# Side-chain fit at a nanobody interface with a Cytophagales FeS-binding protein

This site asks a binder to cover hydrophobic side chains while accommodating the charged ones beside them. It spans a helix, a strand and adjoining loops on an FeS-binding protein from Cytophagales, and the binder was a 126-residue nanobody.

Target sequence, possibly a single domain: MENKNLRIRINLDRSFHADDLKLRYTLVDTIEDRGIGEVWEEGMGDGYLELNVELDYSEEKVQEINSILASLGLKESTELFLEELE

Starting nanobody: QVQLVESGGGLVQAGGSLRLSCAASGRTFGILVMGWFRQAQGKEREFVATIFLRGGSTYYTNSVKGRFTISRDDATNTVYLQMNSLKPEDTAIYYCAALVDIGLDPGGRRVYEIYWGQGTQVTVSS

Co-folded model of the target and the binder:
Amino acid sequence: MENKNLRIRINLDRSFHADDLKLRYTLVDTIEDRGIGEVWEEGMGDGYLELNVELDYSEEKVQEINSILASLGLKESTELFLEELE
Amino acid sequence: QVQLVESGGGLVQAGGSLRLSCAASGRTFGILVMGWFRQAQGKEREFVATIFLRGGSTYYTNSVKGRFTISRDDATNTVYLQMNSLKPEDTAIYYCAALVDIGLDPGGRRVYEIYWGQGTQVTVSS
Repeated sequence: MENKNLRIRINLDRSFHADDLKLRYTLVDTIEDRGIGEVWEEGMGDGYLELNVELDYSEEKVQEINSILASLGLKESTELFLEELE
Repeated sequence: QVQLVESGGGLVQAGGSLRLSCAASGRTFGILVMGWFRQAQGKEREFVATIFLRGGSTYYTNSVKGRFTISRDDATNTVYLQMNSLKPEDTAIYYCAALVDIGLDPGGRRVYEIYWGQGTQVTVSS
């Protein structure tokens, strides 16, 4: 059991649009409803949205995240970073 | 059902400052994010700044970093945009926006909506 942070970065390749916040919070709900992990920080920048998920790491949970992203059409635009908790 | 009212716009010379206010009223307990967008004549509405009420994180479009500061008064559900070192290219209608959790749909899924204010004009003369 490996408690880690998964940073999910969605690259928009365009200016941030207000409706992108809705998509972001839909992701938060889905991740938490499936018990994959707990979203503890949410962020954004020019051309991207970001979530930080504390989870008990497994390849299965990463596959679940990729499945969620694919279902929303986001897999190709999203980068995942697995990080140690501080 | 959230209402947003902006104030503080006006005419200012380049290099000057303005402070915009956005007061939220109604069912404000569901507000998750507040922010500012702007729309210049003939352009699309663009992101300026956001503040996430969970944690208080703030984010800015690159063209305003170091010049604009978004802040919130916790007691009054009011968000401010302090705009310093204003440039003619900052000229736009500035809109307050709020992302609000409005409850569950019939399928039990959480629904989010964006609410907008009426806008306030900022004009920066050279």

Both chains are numbered sequentially, without an antibody numbering scheme. All structures and binding outcomes here came from computational prediction, and none was measured. Each design edited the incumbent, the best nanobody up to that point, and was compared with it.

## 1. Position 59

The first edit was tyrosine 59 to histidine, in CDR2. The tyrosine hydrogen-bonded to the backbone of target Glu42 and lay against Gly43 and Met44. Predicted affinity was maintained, and the starting design remained the incumbent. Histidine reproduced those contacts, probably because it also offers a flat ring with a hydrogen-bond donor.

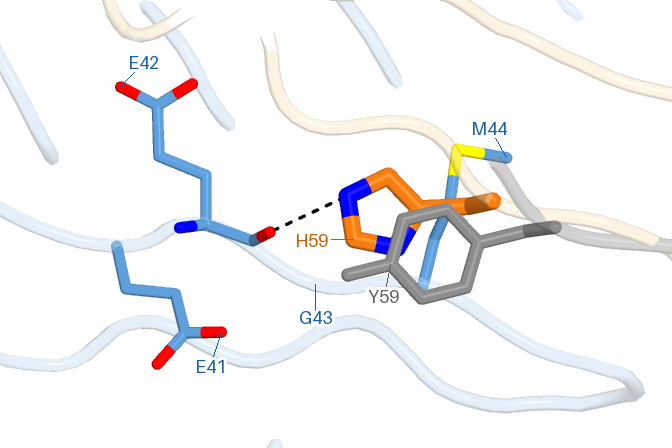
Tyrosine 59 to histidine near target Glu42, Gly43 and Met44, with the old side chain gray, the new one orange and target residues blue. Here and below, any dashes link polar atoms that lie close in one sampled model; only those that persist from model to model count as bonds in the text.

## 2. Positions 99 and 114

This design combined leucine 99 to isoleucine with isoleucine 114 to serine, both in CDR3. Leu99 touched target Leu21, Lys22 and Tyr25, while Ile114 touched Ala18 and Lys22. Predicted engagement of the target waned, and the pair was dropped. The complex could not be modelled reliably. Poorer hydrophobic cover of the helix was a plausible cause, but the edits could not be separated.

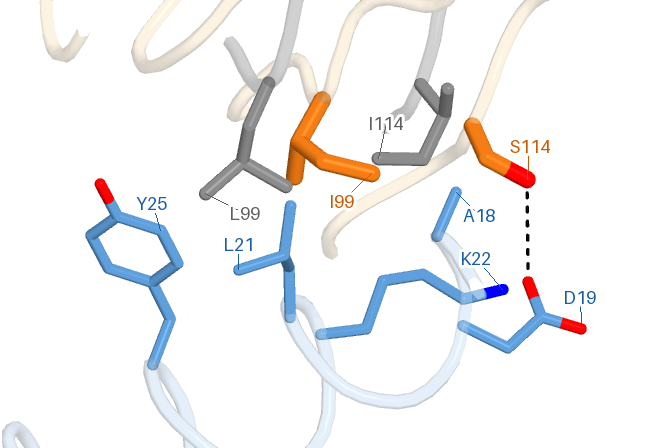
Leucine 99 to isoleucine and isoleucine 114 to serine, near target Ala18, Leu21, Lys22 and Tyr25.

## 3. Positions 33 and 50

The edits were valine 33 to tryptophan in CDR1 and threonine 50 to valine in CDR2. Val33 touched target Leu21 and Tyr25, and Thr50 touched Met44. With both introduced, predicted binding improved, and this design became the incumbent.

Trp33 kept the old contacts and added a hydrogen bond to the backbone of target Leu21. Val50, with a methyl in place of a hydroxyl, reached Leu21 as well as Met44. Neighboring contacts shifted, and binder Thr61 lost its hydrogen bond to target Asp46. Fuller burial of Leu21 may explain the gain, which belonged to the pair.

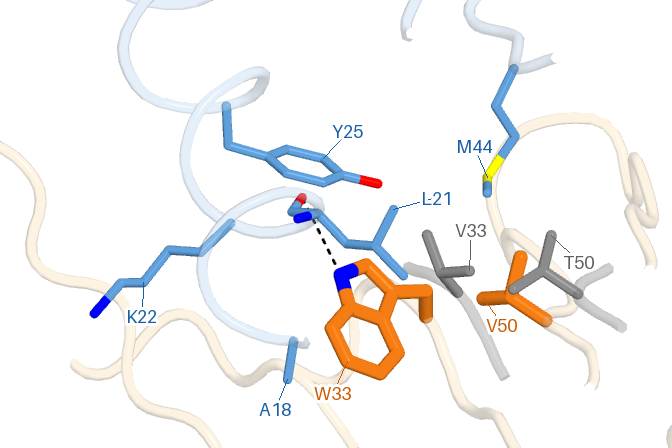
Valine 33 to tryptophan and threonine 50 to valine, near target Leu21, Tyr25 and Met44.

## 4. Positions 32 and 59

Next came leucine 32 to isoleucine, in CDR1, with tyrosine 59 to threonine. Leu32 rested against target Tyr25, and Tyr59 still met Glu42, Gly43 and Met44. Computed affinity worsened, so neither was kept. Ile32 still touched Tyr25, but binder Trp33 no longer did, and the shorter Thr59 reached only Met44. Either edit could have loosened the fit.

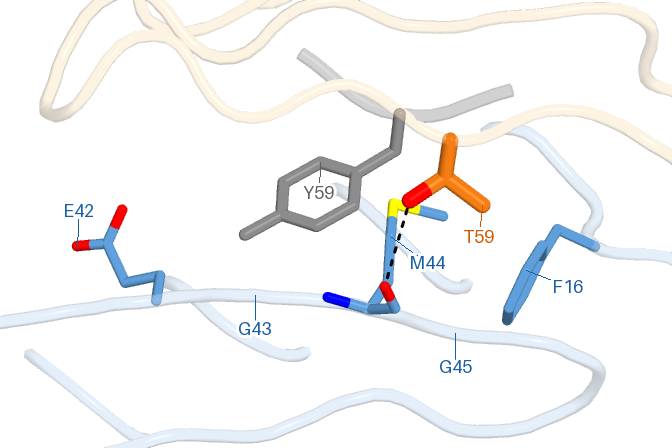
Tyrosine 59 to threonine, near target Glu42, Gly43 and Met44.

## 5. Position 112

The edit was tyrosine 112 to proline, in CDR3. The tyrosine lay along target Lys22, Tyr25 and Asp29, hydrogen-bonding to the last. Modelled engagement weakened, and the incumbent stood. Pro112 made only a backbone hydrogen bond to Lys22. Proline probably lacked the reach to cover this stretch of helix, and it may also have constrained the loop.

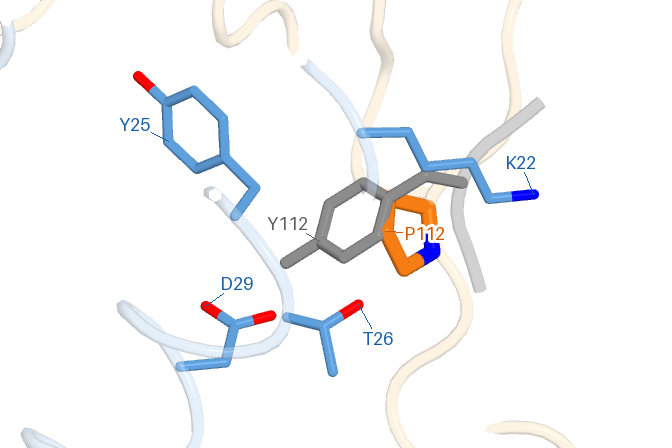
Tyrosine 112 to proline, near target Lys22, Tyr25, Thr26 and Asp29.

## 6. Position 50

This design changed valine 50 to glutamine, where the valine sat against target Leu21 and Met44. Predicted binding was greatly weakened, and valine stayed. Gln50 touched only Met44, and amid wider rearrangements binder Phe52 lost its own contact with that methionine. A longer, polar side chain likely fitted badly here, since its amide would shed water with no hydrophobic neighbor able to replace the lost hydrogen bonds.

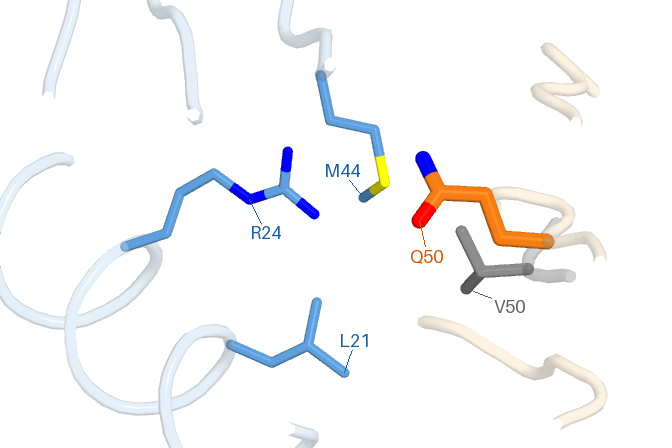
Valine 50 to glutamine, near target Leu21, Arg24 and Met44.

## 7. Position 52

The edit was phenylalanine 52 to leucine, in CDR2. The ring contacted target Arg24, Tyr25 and Met44. Predicted affinity held about level, leaving the incumbent in place. Leu52 only grazed Arg24 and Tyr25 and no longer reached Met44, which suggested that the ring contributed less than its contacts implied.

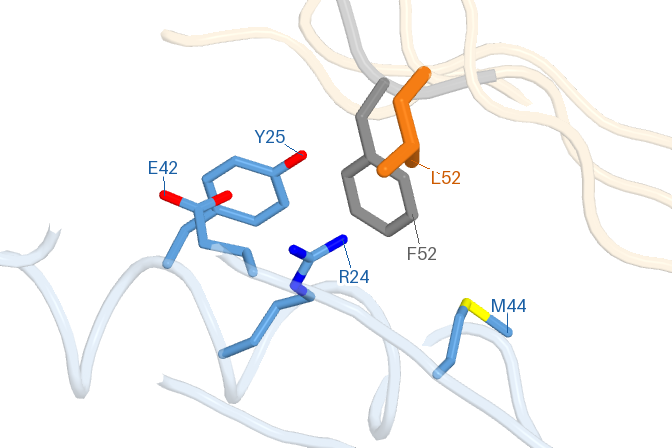
Phenylalanine 52 to leucine, near target Arg24, Tyr25 and Met44.

## 8. Position 59

Here the edit was tyrosine 59 to tryptophan, replacing the ring that met the Glu42 backbone, Gly43 and Met44 of the target. Computed engagement fell sharply, and the edit was discarded. Trp59 lay against Met44 and Gly45, without the hydrogen bond. Binder residues Val50, Phe52 and Tyr112 lost touch with target Leu21, Tyr25 and Lys22 respectively, although Phe52 gained Leu21. The bulkier ring may have shifted the nanobody across the helix.

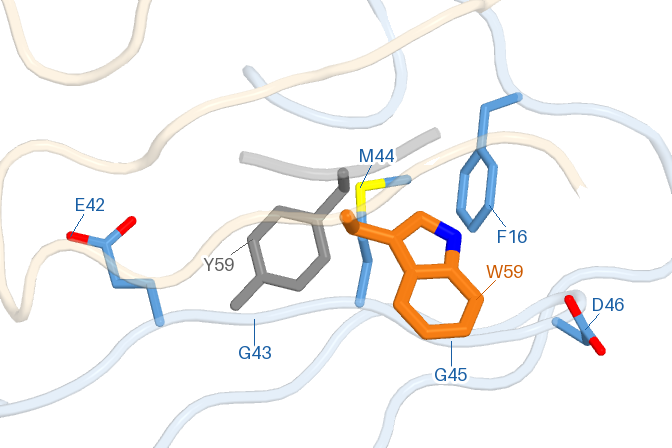
Tyrosine 59 to tryptophan, near target Glu42, Gly43, Met44 and Gly45.

## 9. Position 114

The edit was isoleucine 114 to alanine, at a residue that now covered target Ala18 and Asp19. When it entered the incumbent, predicted binding became much weaker, so isoleucine was retained. As in design 2, which also shortened this side chain, no dependable binding arrangement emerged. Isoleucine's hydrophobic bulk probably helped seat CDR3 against the start of the helix.

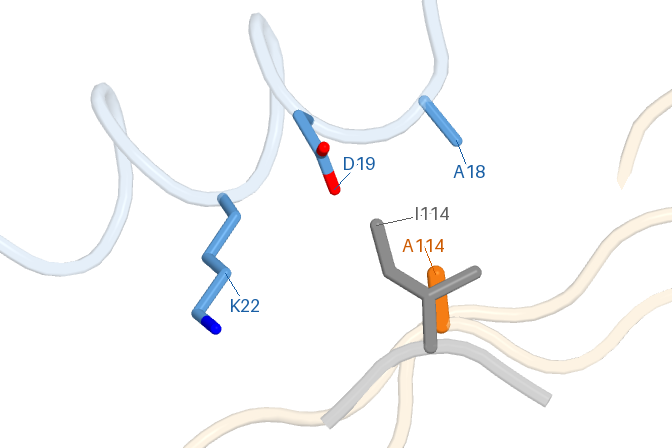
Isoleucine 114 to alanine, near target Ala18, Asp19 and Lys22.

## 10. Position 32

This design changed leucine 32 to valine, beside the leucine's only partner, target Tyr25. Modelled affinity worsened, and leucine stayed. Val32 still touched Tyr25, and binder Tyr112 gained a backbone hydrogen bond to target Lys22, so the contacts did not explain the decline. Both valine and the isoleucine of design 4 branch next to the backbone, a shape that may suit this position poorly.

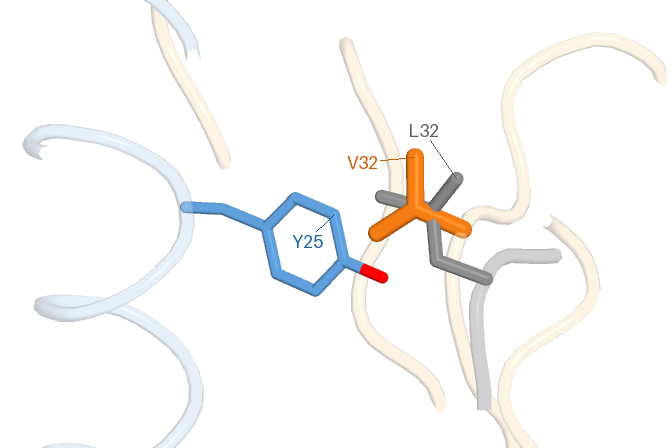
Leucine 32 to valine, beside target Tyr25.

## 11. Position 59

The edit tyrosine 59 to histidine returned, now alongside binder Trp33 and Val50. The tyrosine still hydrogen-bonded to the target's Glu42 backbone and touched Gly43 and Met44. Predicted engagement intensified, making this design the incumbent.

His59 touched only Met44, so the contacts offered no clear reason for the gain. They did show that the Glu42 bond was dispensable, making its loss an unlikely explanation for designs 4 and 8. A compact ring may have better suited the interface as reshaped in design 3, since the same edit had been neutral before it.

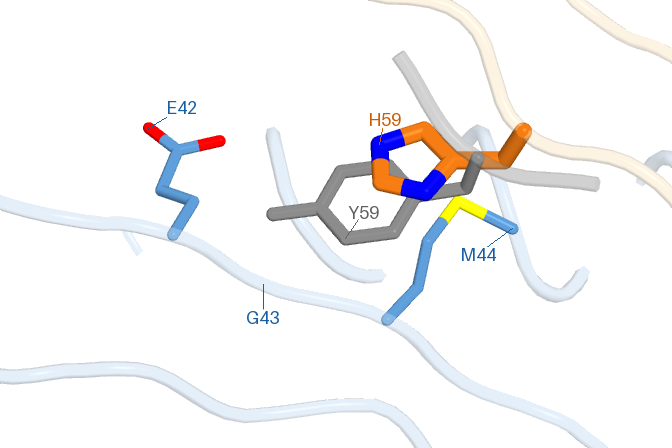
Tyrosine 59 to histidine, near target Glu42, Gly43 and Met44.

## 12. Position 54

The edit was arginine 54 to glutamate, in CDR2. Arg54 had formed a salt bridge with target Glu42 in the starting design, but had no persistent partner in the incumbent. With the charge reversed, predicted binding improved, and this design became the incumbent. Glu54 also made no lasting contact. The gain was unexplained, and simple charge attraction was an unlikely cause on such an acidic target.

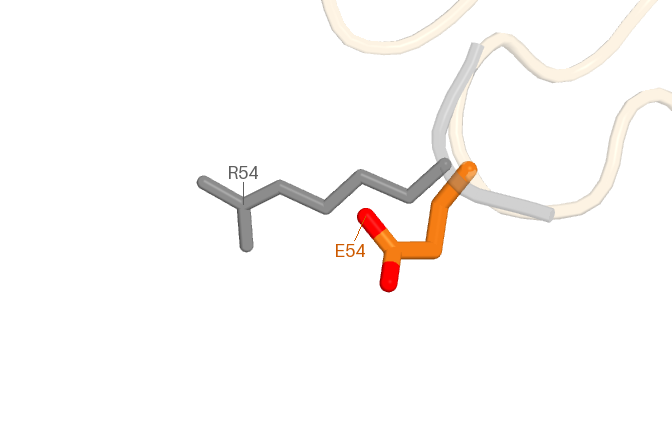
Arginine 54 to glutamate, with no target residue close enough to draw.

## 13. Positions 29 and 104

This design paired phenylalanine 29 to serine in CDR1 with leucine 104 to arginine in CDR3. Neither original residue consistently touched the target. Computed affinity was maintained, and the pair was not carried forward. The polar replacements also stayed clear of the target, probably leaving the interface undisturbed.

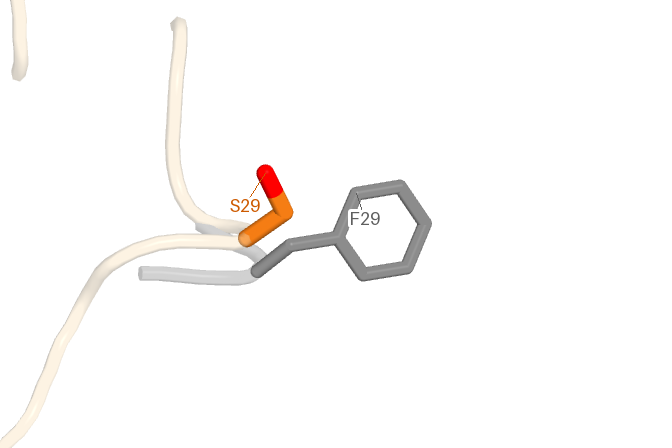
Phenylalanine 29 to serine, with no target residue near enough to show.

## 14. Positions 110 and 112

The edits were arginine 110 to tyrosine and tyrosine 112 to phenylalanine, both in CDR3. Arg110 brushed target Asp29, while Tyr112 contacted Lys22, Tyr25 and Thr26 and both touched and hydrogen-bonded to Asp29. Predicted engagement persisted essentially unchanged, and the incumbent stood.

Phe112, lacking the hydroxyl, kept only Lys22 and Tyr25. Tyr110 rested against Asp29 and made a backbone hydrogen bond to it, while binder Arg109 formed salt bridges with target Asp29 and Asp33. These gains may have offset the losses, so the hydroxyl's own value remained unknown.

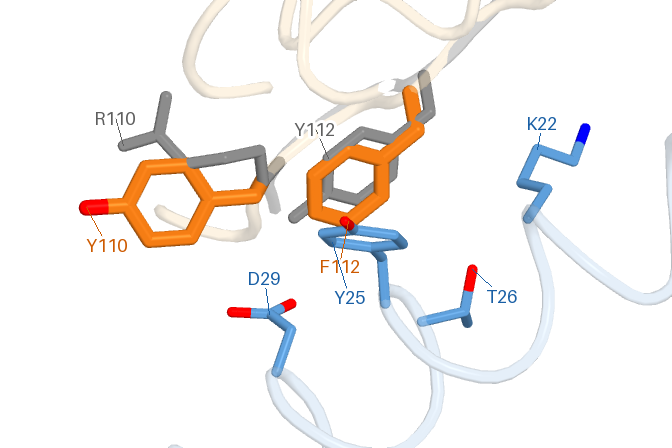
Tyrosine 112 to phenylalanine and arginine 110 to tyrosine, near target Lys22, Tyr25, Thr26 and Asp29.

## 15. Position 53

The edit was leucine 53 to valine, at a CDR2 residue with no regular target partner. Modelled binding was left about the same, and leucine stayed. Valine found no partner either, so shortening the side chain presumably removed nothing the interface used.

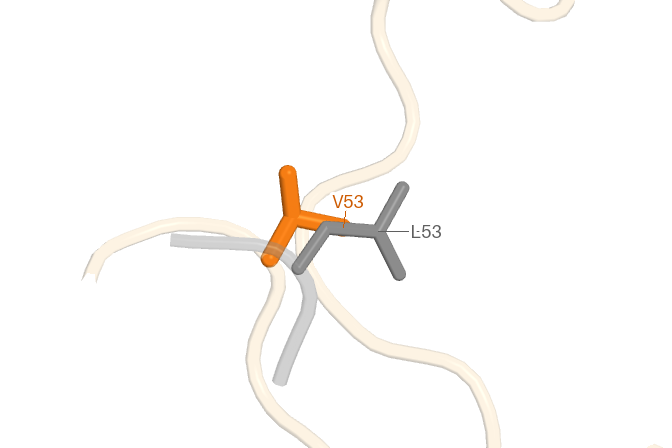
Leucine 53 to valine, with no target residue within drawing range.

## 16. Position 99

This design changed leucine 99 to phenylalanine, where the leucine touched target Lys22 and Tyr25. Predicted affinity declined, and the edit was set aside. Phe99 kept both partners, but binder Tyr112 lost target Lys22 and binder Ile114 lost target Asp19. The larger ring may have crowded its CDR3 neighbors.

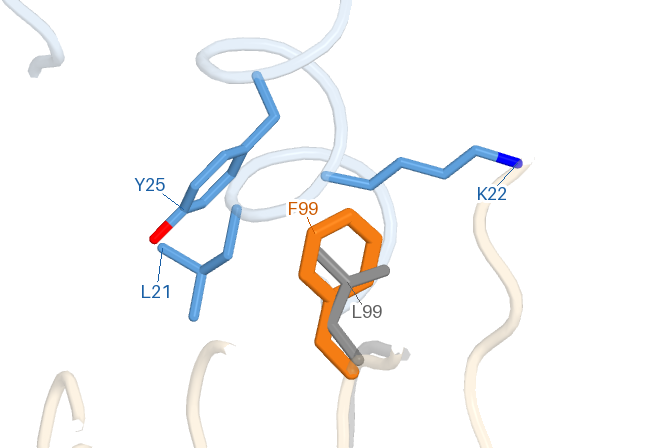
Leucine 99 to phenylalanine, near target Leu21, Lys22 and Tyr25.

## 17. Position 99

The next edit was leucine 99 to aspartate, again at the contact with target Lys22 and Tyr25. Computed engagement waned, and leucine was retained. Asp99 formed a salt bridge with Lys22 and a hydrogen bond to Tyr25. However, binder Tyr112 no longer rested against Lys22 or Asp29, and binder Phe47 lost target Leu21. The polar bonds probably did not repay the cost of burying a charge and disturbing nearby packing.

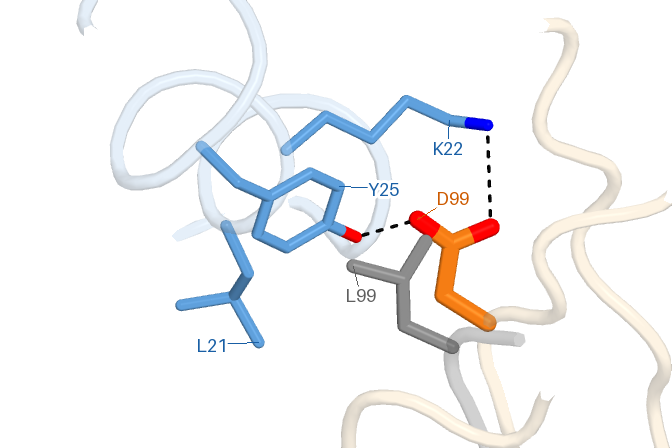
Leucine 99 to aspartate, near target Leu21, Lys22 and Tyr25.

## 18. Position 30

The edit was glycine 30 to serine, at a CDR1 position without a stable target contact. Predicted binding was essentially unchanged, and glycine stayed. Ser30 also remained off the interface, where the loop apparently had room for a small side chain.

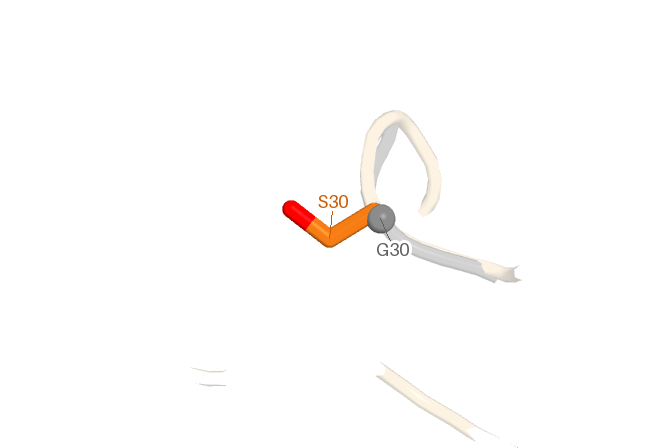
Glycine 30 to serine, with no target residue close enough to appear.

## The resulting nanobody

The best overall was design 12: QVQLVESGGGLVQAGGSLRLSCAASGRTFGILWMGWFRQAQGKEREFVAVIFLEGGSTHYTNSVKGRFTISRDDATNTVYLQMNSLKPEDTAIYYCAALVDIGLDPGGRRVYEIYWGQGTQVTVSS

It carried valine 33 to tryptophan, threonine 50 to valine, arginine 54 to glutamate and tyrosine 59 to histidine. Its interface was modelled with confidence, and its predicted binding was far better than that of the starting design.

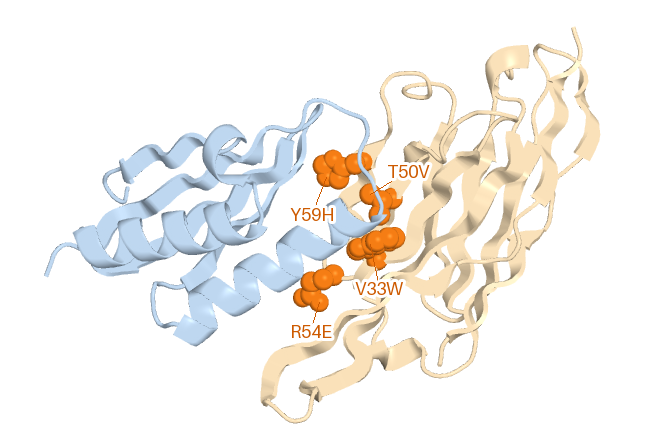
The final complex, with the target pale blue, the binder pale orange and the side chains that differ from the start as orange spheres.

## What this target wants from a binder

The predictions favored close, mostly hydrophobic cover of target Ala18, Leu21, Lys22 and Tyr25 on the helix and Met44 on the strand. On the binder, that meant Trp33 and Val50 together over Leu21, leucine at 32 against Tyr25, a medium aliphatic Leu99 against Lys22 and Tyr25, and the bulk of Ile114 over Ala18 and Asp19. They also favored an aromatic ring at 112, with a polar partner for target Asp29, and a compact histidine at 59 against Met44.

Binder framework residues Phe37, Phe47 and Trp116 covered the target's Phe16 to Leu21 region, and binder Asn62 hydrogen-bonded to target Asp46, but none was edited. Glutamate was preferred to arginine at binder position 54 without an evident reason. Binder positions 29, 30, 52, 53 and 104 tolerated the edits tried.

The predictions argued against glutamine at 50, tryptophan at 59, valine at 32, proline at 112, a small residue at 114, and an aromatic or acidic residue at 99. Overall, they favored side chains that fitted alongside their neighbors, and an added salt bridge or hydrogen bond did not guarantee a gain.